Substitutions in an antibody Fv against an actinomycete DUF4258 protein

The starting design is an antibody Fv modelled against a DUF4258 domain-containing protein from Actinomycetes, with its light chain on a largely nonpolar patch and its heavy chain reaching toward exposed arginines. The structures and binding effects described here may be plausible, but all are computed and none is measured.

Target sequence: MKTIIHPRAFRHGLTEQQIRHAFATGVDTKRIRLRDADRFPPSWGIIGYDEGGRNIELVATPLANGDVLIFHARKLTKGFAREMREAKRL

Starting Fv: VH: QVQLQESGPGLVKPSETLSLTCTVSGGFISRYLYTWIRQPPGKGLEWIGYIDDSRITNYNPSLKSRVTISVDTSKSQFSLKLSSVTAADTAVYYCATSPEYGGPGEGSLDVWGHGTTVTVSS VL: DIQMTQSPSSVSASVGDRVTITCRASQGIIFYLAWYQQKPGKAPKLLIYAASNLQSGVPSRFSGSGSGTDFTLTISSLQPEDFATYYCQQLWSLSSTFGQGTKVEIK

The two are predicted to dock like this:
């Protein structure tokens, strides 16, 4: 399994090392609603942390070959954390 | 749904700044990319750049030294400024939007304005 | 900067024909590819997003395929209203680019 990072995933200033470490340490993986929620392929929310212990939010999609594409990464926001908690309540 | 309308001067003198505004009907929708595209007469589409909901911009490298895209949320508008224009900047200018955070479809332009013609002439 | 090359530059076809337009990226873009239709005097219209997903309201005779560098737009049975110019757009790099366009003319 390879992890591929879209260039726009860097827009909030995280390094590749921070993003890859956060993905590897992801503590919660859930499908989250995207804008225009009927679009494909589906996306999953992930909360992990960097090597300094900072919580990192990620959004990713699985690829047909088993690789993962990460297209969003930033310091964890309250809104994302709430979305992840609410999705668990099923 | 979101509707877009370009406005601004149709004629601009060489060396001056082209300034266009796109009005977003119904107000700005969060998590959208706001994009400018142009099309010279009889030619193809050229991507100019966008501004996102976090005010992050990305511009066409061939234009980036002359381009500024900005947002005025109180007026539900985003704008294009292109400095030091020449006849090569004569084109139809379009504004368009796409959902941000939309995954692999992000940046695909699903709503377009009608376009406004800008002629650069002395 | 990712260059997008479309083929052919133009095609003349009859109503009912299968029309195929290709788009090649100068480097891999996975499926970050959109297709647009533009009729004379009008703004472009999104047909296909993420290489293969039909935009809402677009007739099912349009389909997209491909990944990586080679992409295809297919019109399975050309209709008179499909006279237009078609553009691909890559969305992988921070600076997006369009192909040069393919003009479809009805014989």
């Amino acid at each position: 399994m390879k992890t591929i990072i879209h260039p726009r995933a860097f827009r909030h200033g995280l390094t590749e090392q921070q993003i890859r470490h956060a993905f590897a340490t992801g503590v919660d993986t859930k499908r989250i609603r995207l804008r225009d929620a009927d679009r494909f392929p589906p996306s999953w929310g992930i909360i992990g942390y960097d090597e300094g212990g900072r919580n990192i939010e990620l959004v990713a999609t699985p690829l047909a070959n088993g690789d993962v594409l990460i297209f969003h990464a930033r310091k964890l926001t309250k809104g994302f954390a709430r979305e992840m908690r609410e999705a668990k309540r099923l | 749904q979101v509707q877009l309308q370009e406005s601004g001067p149709g004629l601009v003198k060489p060396s001056e700044t082209l300034s266009l505004t796109c009005t977003v009907s119904g107000g700005f929708i969060s998590r959208y990319l706001y994009t400018w595209i142009r099309q010279p007469p009889g030619k193809g589409l050229e991507w100019i750049g966008y501004i996102d909901d976090s005010r992050i911009t990305n511009y066409n490298p061939s234009l980036k030294s002359r381009v500024t895209i900005s947002v005025d949320t109180s007026k539900s508008q985003f704008s294009l400024k292109l400095s030091s224009v020449t006849a090569a900047d004569t084109a139809v200018y379009y504004c368009a939007t796409s959902p941000e955070y939309g995954g692999p479809g992000e940046g695909s332009l699903d709503v377009w304005g009608h376009g406004t013609t800008v002629t650069v002439s002395s | 900067d990712i260059q997008m090359t479309q083929s052919p530059s133009s095609v003349s076809a009859s109503v009912g024909d299968r029309v195929t337009i290709t788009c090649r990226a100068s480097q891999g873009i996975i499926f970050y590819l959109a297709w647009y239709q533009q009729k004379p005097g009008k703004a472009p219209k999104l047909l296909i997003y993420a290489a293969s997903n039909l935009q809402s309201g677009v007739p099912s005779r349009f389909s997209g395929s491909g990944s990586g560098t080679d992409f295809t737009l297919t019109i399975s049975s050309l209709q008179p209203e499909d006279f237009a110019t078609y553009y691909c757009q890559q969305l992988w790099s921070l600076s997006s680019t369009f192909g040069q366009g393919t003009k479809v003319e009805i014989k």

Numbering runs sequentially along each chain, without an antibody scheme. Heavy Asp52, Glu100 and Glu106 form salt bridges with target Arg8, in a helix. Light Phe31, Tyr32 and Trp92 cover target His6, Pro7, Leu63 and Leu69. This design is the current lead until a mutant outranks it.

Heavy P99D replaces a CDR-H3 proline that has no stable contact with the target. The mutant ranks lower. The aspartate pairs with target Arg39, but the pose shifts and heavy Tyr50 and Asp52 lose their bonds to target Arg8. The proline may help hold the loop in shape.

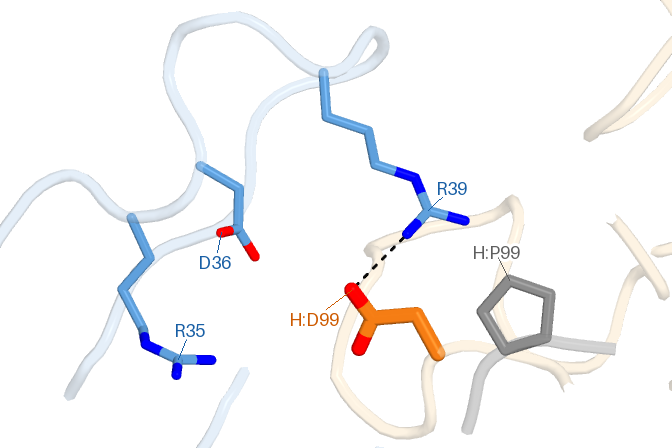
Heavy P99D near target Arg35, Asp36 and Arg39, with the old side chain gray, the new one orange and the target's residues blue. Only one of the repeated predictions is pictured each time, with dashes for its possible hydrogen bonds; a bond that most other predictions lack is treated as absent in the text.

Heavy L33Y/Y50F changes a CDR-H1 leucine that grazes target Arg8 and a CDR-H2 tyrosine that lies against it and hydrogen bonds to it. Predicted affinity decreases. The new tyrosine bonds to target Arg11, but the phenylalanine has no hydroxyl to offer Arg8, which also loses its heavy-chain salt bridges. That looks like a poor trade, though neither substitution can be blamed alone.

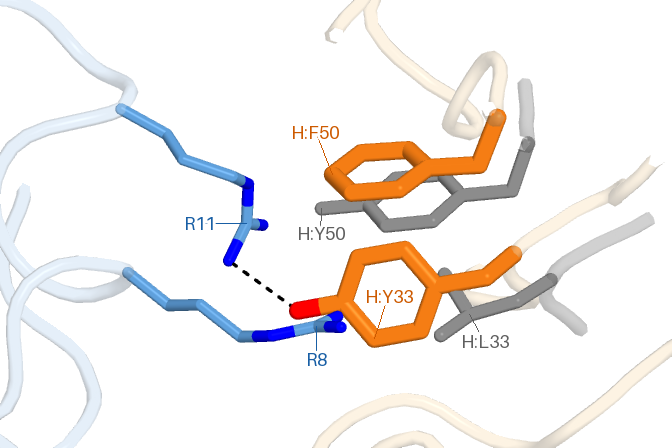
Heavy L33Y/Y50F beside target Arg8 and Arg11.

Light Y32D/N53K alters the CDR-L1 tyrosine resting on target His6 and Leu69, plus a CDR-L2 asparagine at the edge of target Phe40. The pair is computed to be unfavorable. The aspartate hydrogen bonds to His6 and the lysine lies along Phe40, but the pose moves and bonds to target Arg8 break. A small charged group is probably a poor cover for Leu69.

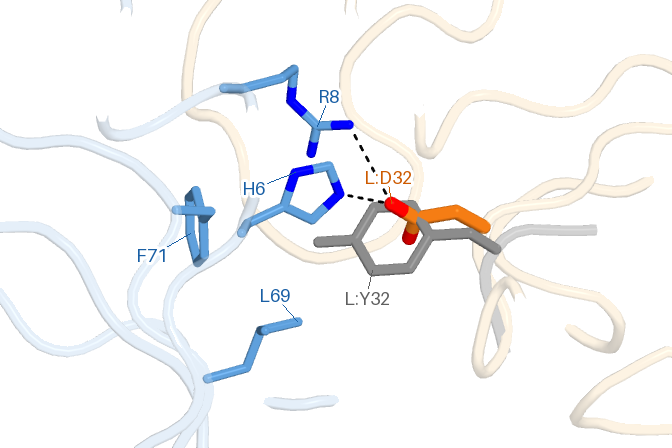
Light Y32D with target His6, Arg8, Leu69 and Phe71.

In light F31Y/L91K, the original phenylalanine touches target Leu63 and Leu69, while the CDR-L3 leucine hydrogen bonds to target His6 through its backbone. The ranking is essentially unchanged, and the current lead stays. The tyrosine retains Leu63 and the lysine retains the His6 bond, as a main-chain interaction can survive a change of side chain.

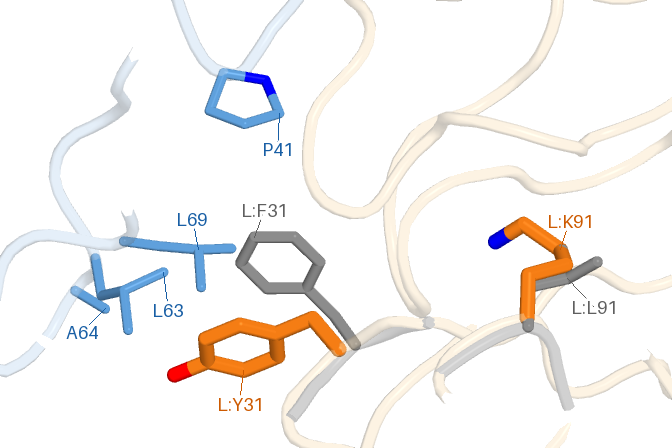
Light F31Y/L91K near target Pro41, Leu63, Ala64 and Leu69.

Light W92F shrinks a CDR-L3 ring that spans target His6, Pro7 and Leu69. It is inferior by the score. Phenylalanine keeps His6 and Pro7 but falls short of Leu69, and light Ile30 leaves target Ile4. The larger indole likely covers this patch better.

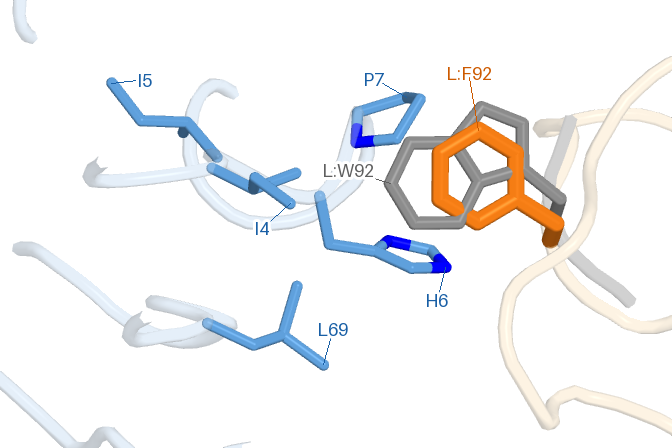
Light W92F among target Ile4, Ile5, His6, Pro7 and Leu69.

Heavy P104G removes a CDR-H3 proline that sits against target Pro41. Predicted affinity increases, and this mutant becomes the current lead. Glycine only skims the target loop from Arg39 to Pro41, but the Fv settles differently: heavy Arg31 gains target Glu57, His72 and Thr77, while heavy Tyr50 and Asp52 release target Arg8. Less bulk and a freer backbone plausibly permit the new fit.

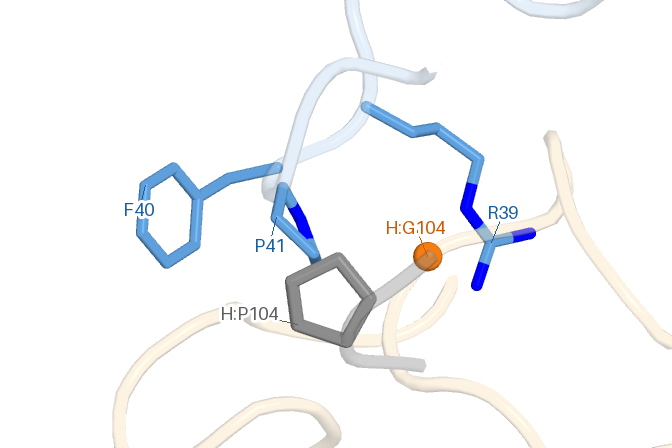
Heavy P104G by target Arg39, Phe40 and Pro41, with the old binder overlaid on the new pose.

In this pose, heavy Ser54 hydrogen bonds to target Arg74, and the backbone of heavy Gly102 bonds to target Asp36 and Ser43. Heavy S54N/G102T changes both and ranks lower. Neither new residue keeps those bonds. A branched threonine may fit badly where the backbone approaches so closely, although the asparagine could share the cost.

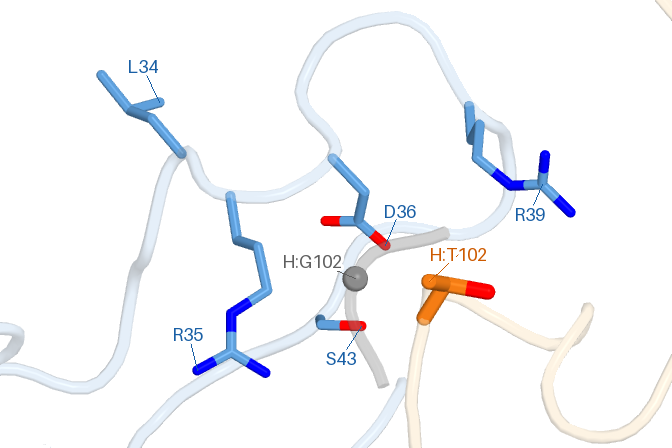
Heavy G102T near target Leu34, Arg35, Asp36, Arg39 and Ser43.

Heavy G102F replaces that same backbone-bonded glycine by itself. It is computed to be unfavorable. The ring leans on target Arg39 and the Ser43 bond survives, but the Asp36 bond goes, as does the hold of heavy Tyr101 on target Arg35. Both replacements suggest that this turn works best without a side chain.

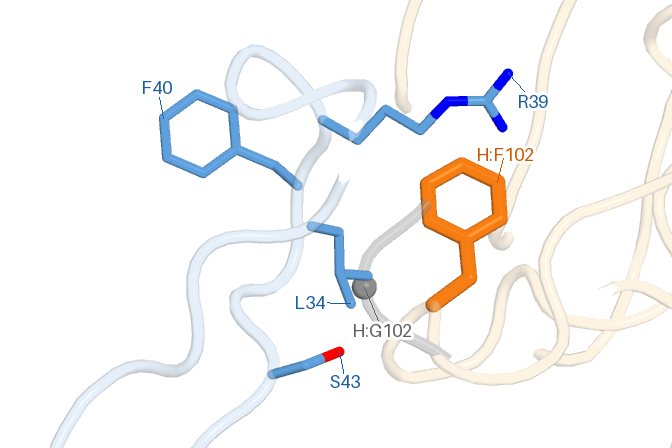
Heavy G102F with target Leu34, Arg39, Phe40 and Ser43, the old binder overlaid on the new pose.

Heavy G104I puts a branched side chain where glycine just brushes the target loop. Predicted affinity decreases. Isoleucine restores contact with target Pro41, but the pose shifts and CDR-H3 loses backbone bonds to target Arg35 and Ser43. Proline and isoleucine both touch Pro41 and both trail glycine, so room here seems worth more than contact.

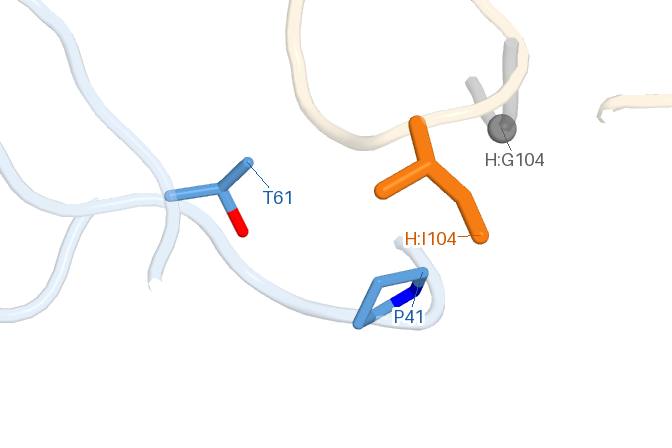
Heavy G104I near target Pro41 and Thr61, with the old binder overlaid on the new pose.

Light F31G/Y32P removes neighboring rings, the first now touching target Phe40, Pro41 and Leu63, the second target His6 and Leu69. The mutant is inferior by the score. Glycine hardly reaches Leu63, and proline meets His6 and target Phe71 but misses Leu69. Lost nonpolar coverage is a likely cause, perhaps along with altered loop geometry.

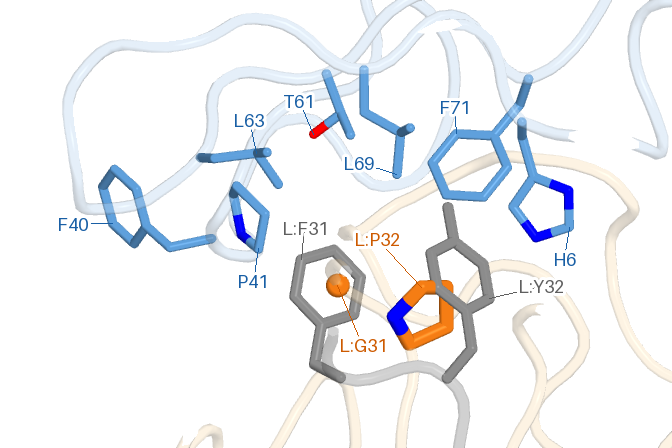
Light F31G/Y32P facing target His6, Phe40, Pro41, Thr61, Leu63, Leu69 and Phe71.

Light Q55D puts a charge on a CDR-L2 position that hydrogen bonds to target Arg39. Predicted affinity stays about level, and the substitution is not kept. A salt bridge replaces the hydrogen bond, while heavy Tyr101 loses target Arg35. The changes may offset each other.

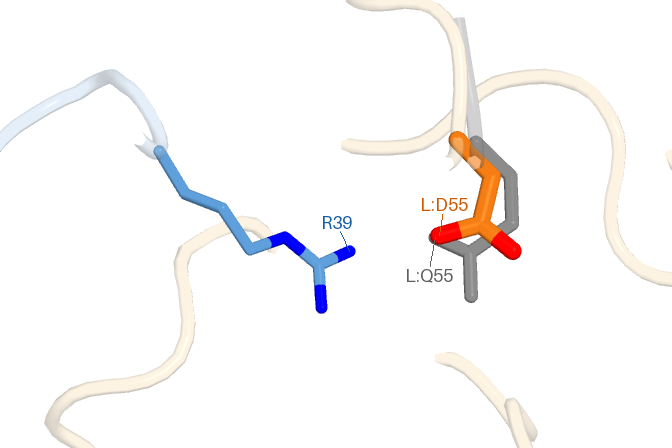
Light Q55D beside target Arg39.

Light Y49D replaces a framework tyrosine that both lies against target Arg39 and hydrogen bonds to it. It ranks far lower. The aspartate forms a salt bridge with Arg39, yet CDR-H3 loses backbone bonds to target Arg8, Arg35 and Ser43. The ring probably supports the long arginine side chain in a way that charge cannot.

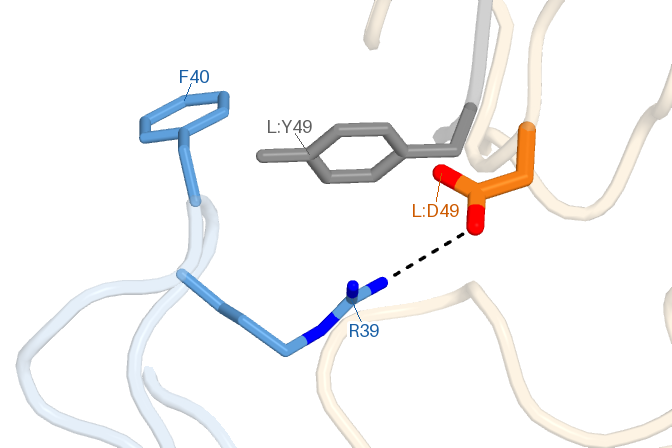
Light Y49D with target Arg39 and Phe40.

Heavy E106D with light W92Y shortens a CDR-H3 glutamate that touches target Phe71 and bonds through its backbone to target Arg8, and swaps the tryptophan over target His6, Pro7 and Leu69. The result is roughly a tie, so the current lead stands. The aspartate pairs with target Arg39, while the tyrosine misses Leu69, as phenylalanine did. A gain may be masking a loss.

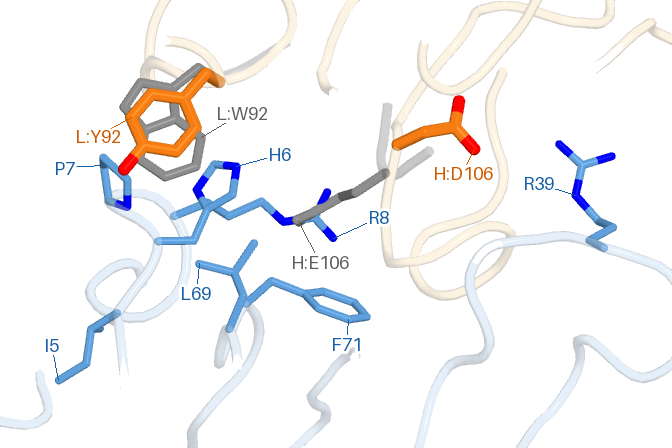
Heavy E106D and light W92Y near target Ile5, His6, Pro7, Arg8, Arg39, Leu69 and Phe71.

Heavy Y32V changes a CDR-H1 tyrosine in only glancing contact with target Arg35. It is computed to be unfavorable. Valine makes no lasting contact, and CDR-H3 loses bonds to target Arg35 and Ser43. The effect seems indirect, perhaps because the ring braces that loop.

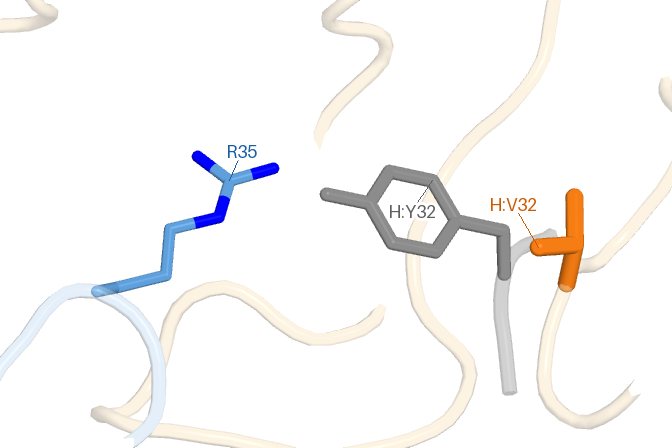
Heavy Y32V near target Arg35.

Light Y32F takes just the hydroxyl off the ring on target His6 and Leu69. The mutant ranks lower. Both ring contacts persist, though CDR-H3 backbone bonds to target Arg8 and Arg35 disappear. The local contacts do not explain this result.

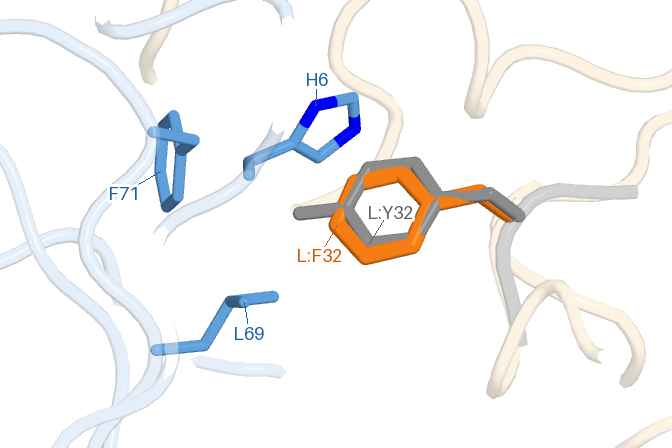
Light Y32F against target His6, Leu69 and Phe71.

Heavy Y101R/E106D changes a CDR-H3 tyrosine that contacts target Leu34, Arg35, Val59, Phe71, His72, Phe80 and Glu83, together with the glutamate by target Arg8 and Phe71. It is superior by the score and becomes the current lead. The aspartate keeps the backbone bond to Arg8 and adds a salt bridge to target Arg39. The arginine touches His72 and sits near the like charge of target Arg11, which hardly explains a gain.

The pose also shifts: heavy Tyr32 bonds to Arg8, heavy Asp53 pairs with Arg11 and heavy Pro99 meets Arg39. This rearrangement may account for the improvement, but neither substitution appears alone, so neither can take the credit.

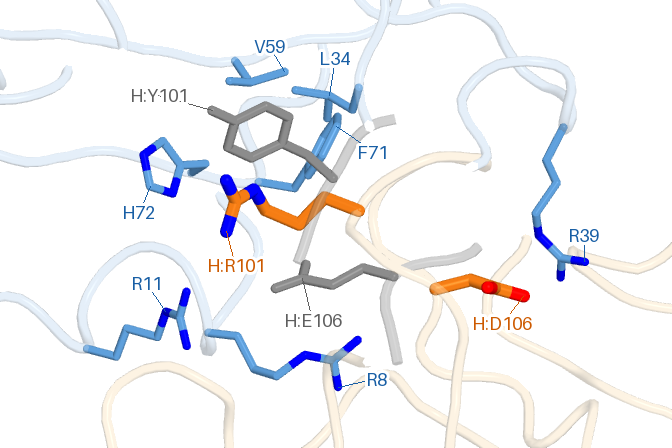
Heavy Y101R/E106D among target Arg8, Arg11, Leu34, Arg39, Val59, Phe71 and His72.

Heavy G105D with light Y32K replaces a CDR-H3 glycine whose backbone bonds to target Arg8 and the tyrosine on target His6 and Leu69. Predicted affinity decreases sharply. The lysine lands near positively charged Arg8, the aspartate's backbone bonds to target Arg11 instead, and the shifted pose breaks the Arg11 salt bridges of heavy Asp52 and Asp53. Repulsion, the missing ring and a less flexible loop could all contribute.

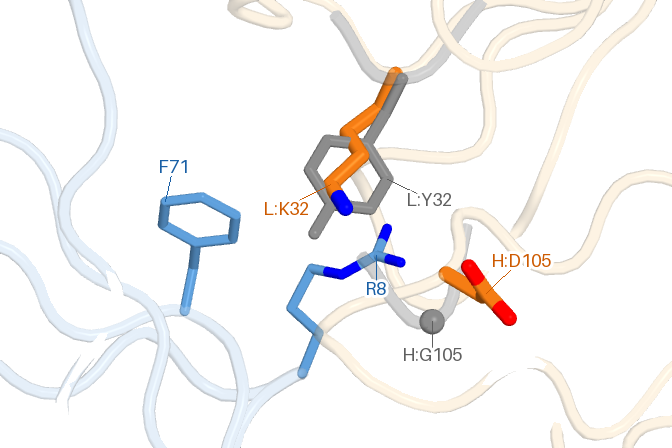
Heavy G105D and light Y32K near target Arg8 and Phe71, with the old binder overlaid on the new pose.

Light S93P stiffens CDR-L3 at a serine on the fringe of target Arg8. It is computed to be strongly unfavorable. Proline touches target Pro7 and makes a backbone bond to target His6, but the pose moves, and heavy Pro99, heavy Asp106 and light Ile30 lose contacts with target Arg39, Arg8 and Ile4, respectively. A constrained loop may misalign the rest of the interface.

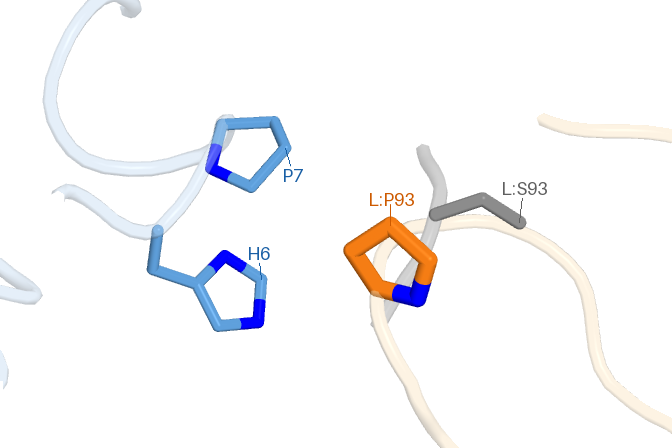
Light S93P beside target His6 and Pro7.

The best design overall is heavy Y101R/P104G/E106D, with the light chain unchanged. It ranks higher than the start, and its interface is predicted with confidence.

Final Fv: VH: QVQLQESGPGLVKPSETLSLTCTVSGGFISRYLYTWIRQPPGKGLEWIGYIDDSRITNYNPSLKSRVTISVDTSKSQFSLKLSSVTAADTAVYYCATSPERGGGGDGSLDVWGHGTTVTVSS VL: DIQMTQSPSSVSASVGDRVTITCRASQGIIFYLAWYQQKPGKAPKLLIYAASNLQSGVPSRFSGSGSGTDFTLTISSLQPEDFATYYCQQLWSLSSTFGQGTKVEIK

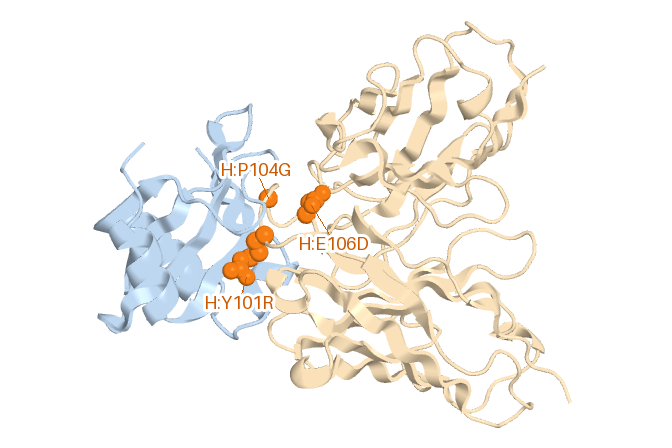
The final complex, with the target pale blue, the binder pale orange and side chains that differ from the start as orange spheres.

Against this target, the predictions favor broad nonpolar coverage of Ile4, His6, Pro7, Pro41, Leu63 and Leu69. Light Ile30, an aromatic at light 31, light Tyr32 and light Trp92 supply it, with CDR-L3 backbone bonds to His6. The target's arginines call for acids and hydrogen-bond partners: heavy Asp52 and Asp53 for Arg11, heavy Glu100 for Arg35, and heavy Tyr32 and the CDR-H3 backbone for Arg8. Target Arg39 is served by heavy Asp106 together with the ring of light Tyr49.

The predictions also favor glycine at heavy 102 and 104, leaving CDR-H3 room to fit. They argue against replacing light Tyr32, trading light Tyr49 or heavy Pro99 for an acid, trimming heavy Tyr32, or putting proline at light 93. A new salt bridge or nonpolar contact often comes at the expense of bonds elsewhere, so each substitution needs to be judged across the whole interface.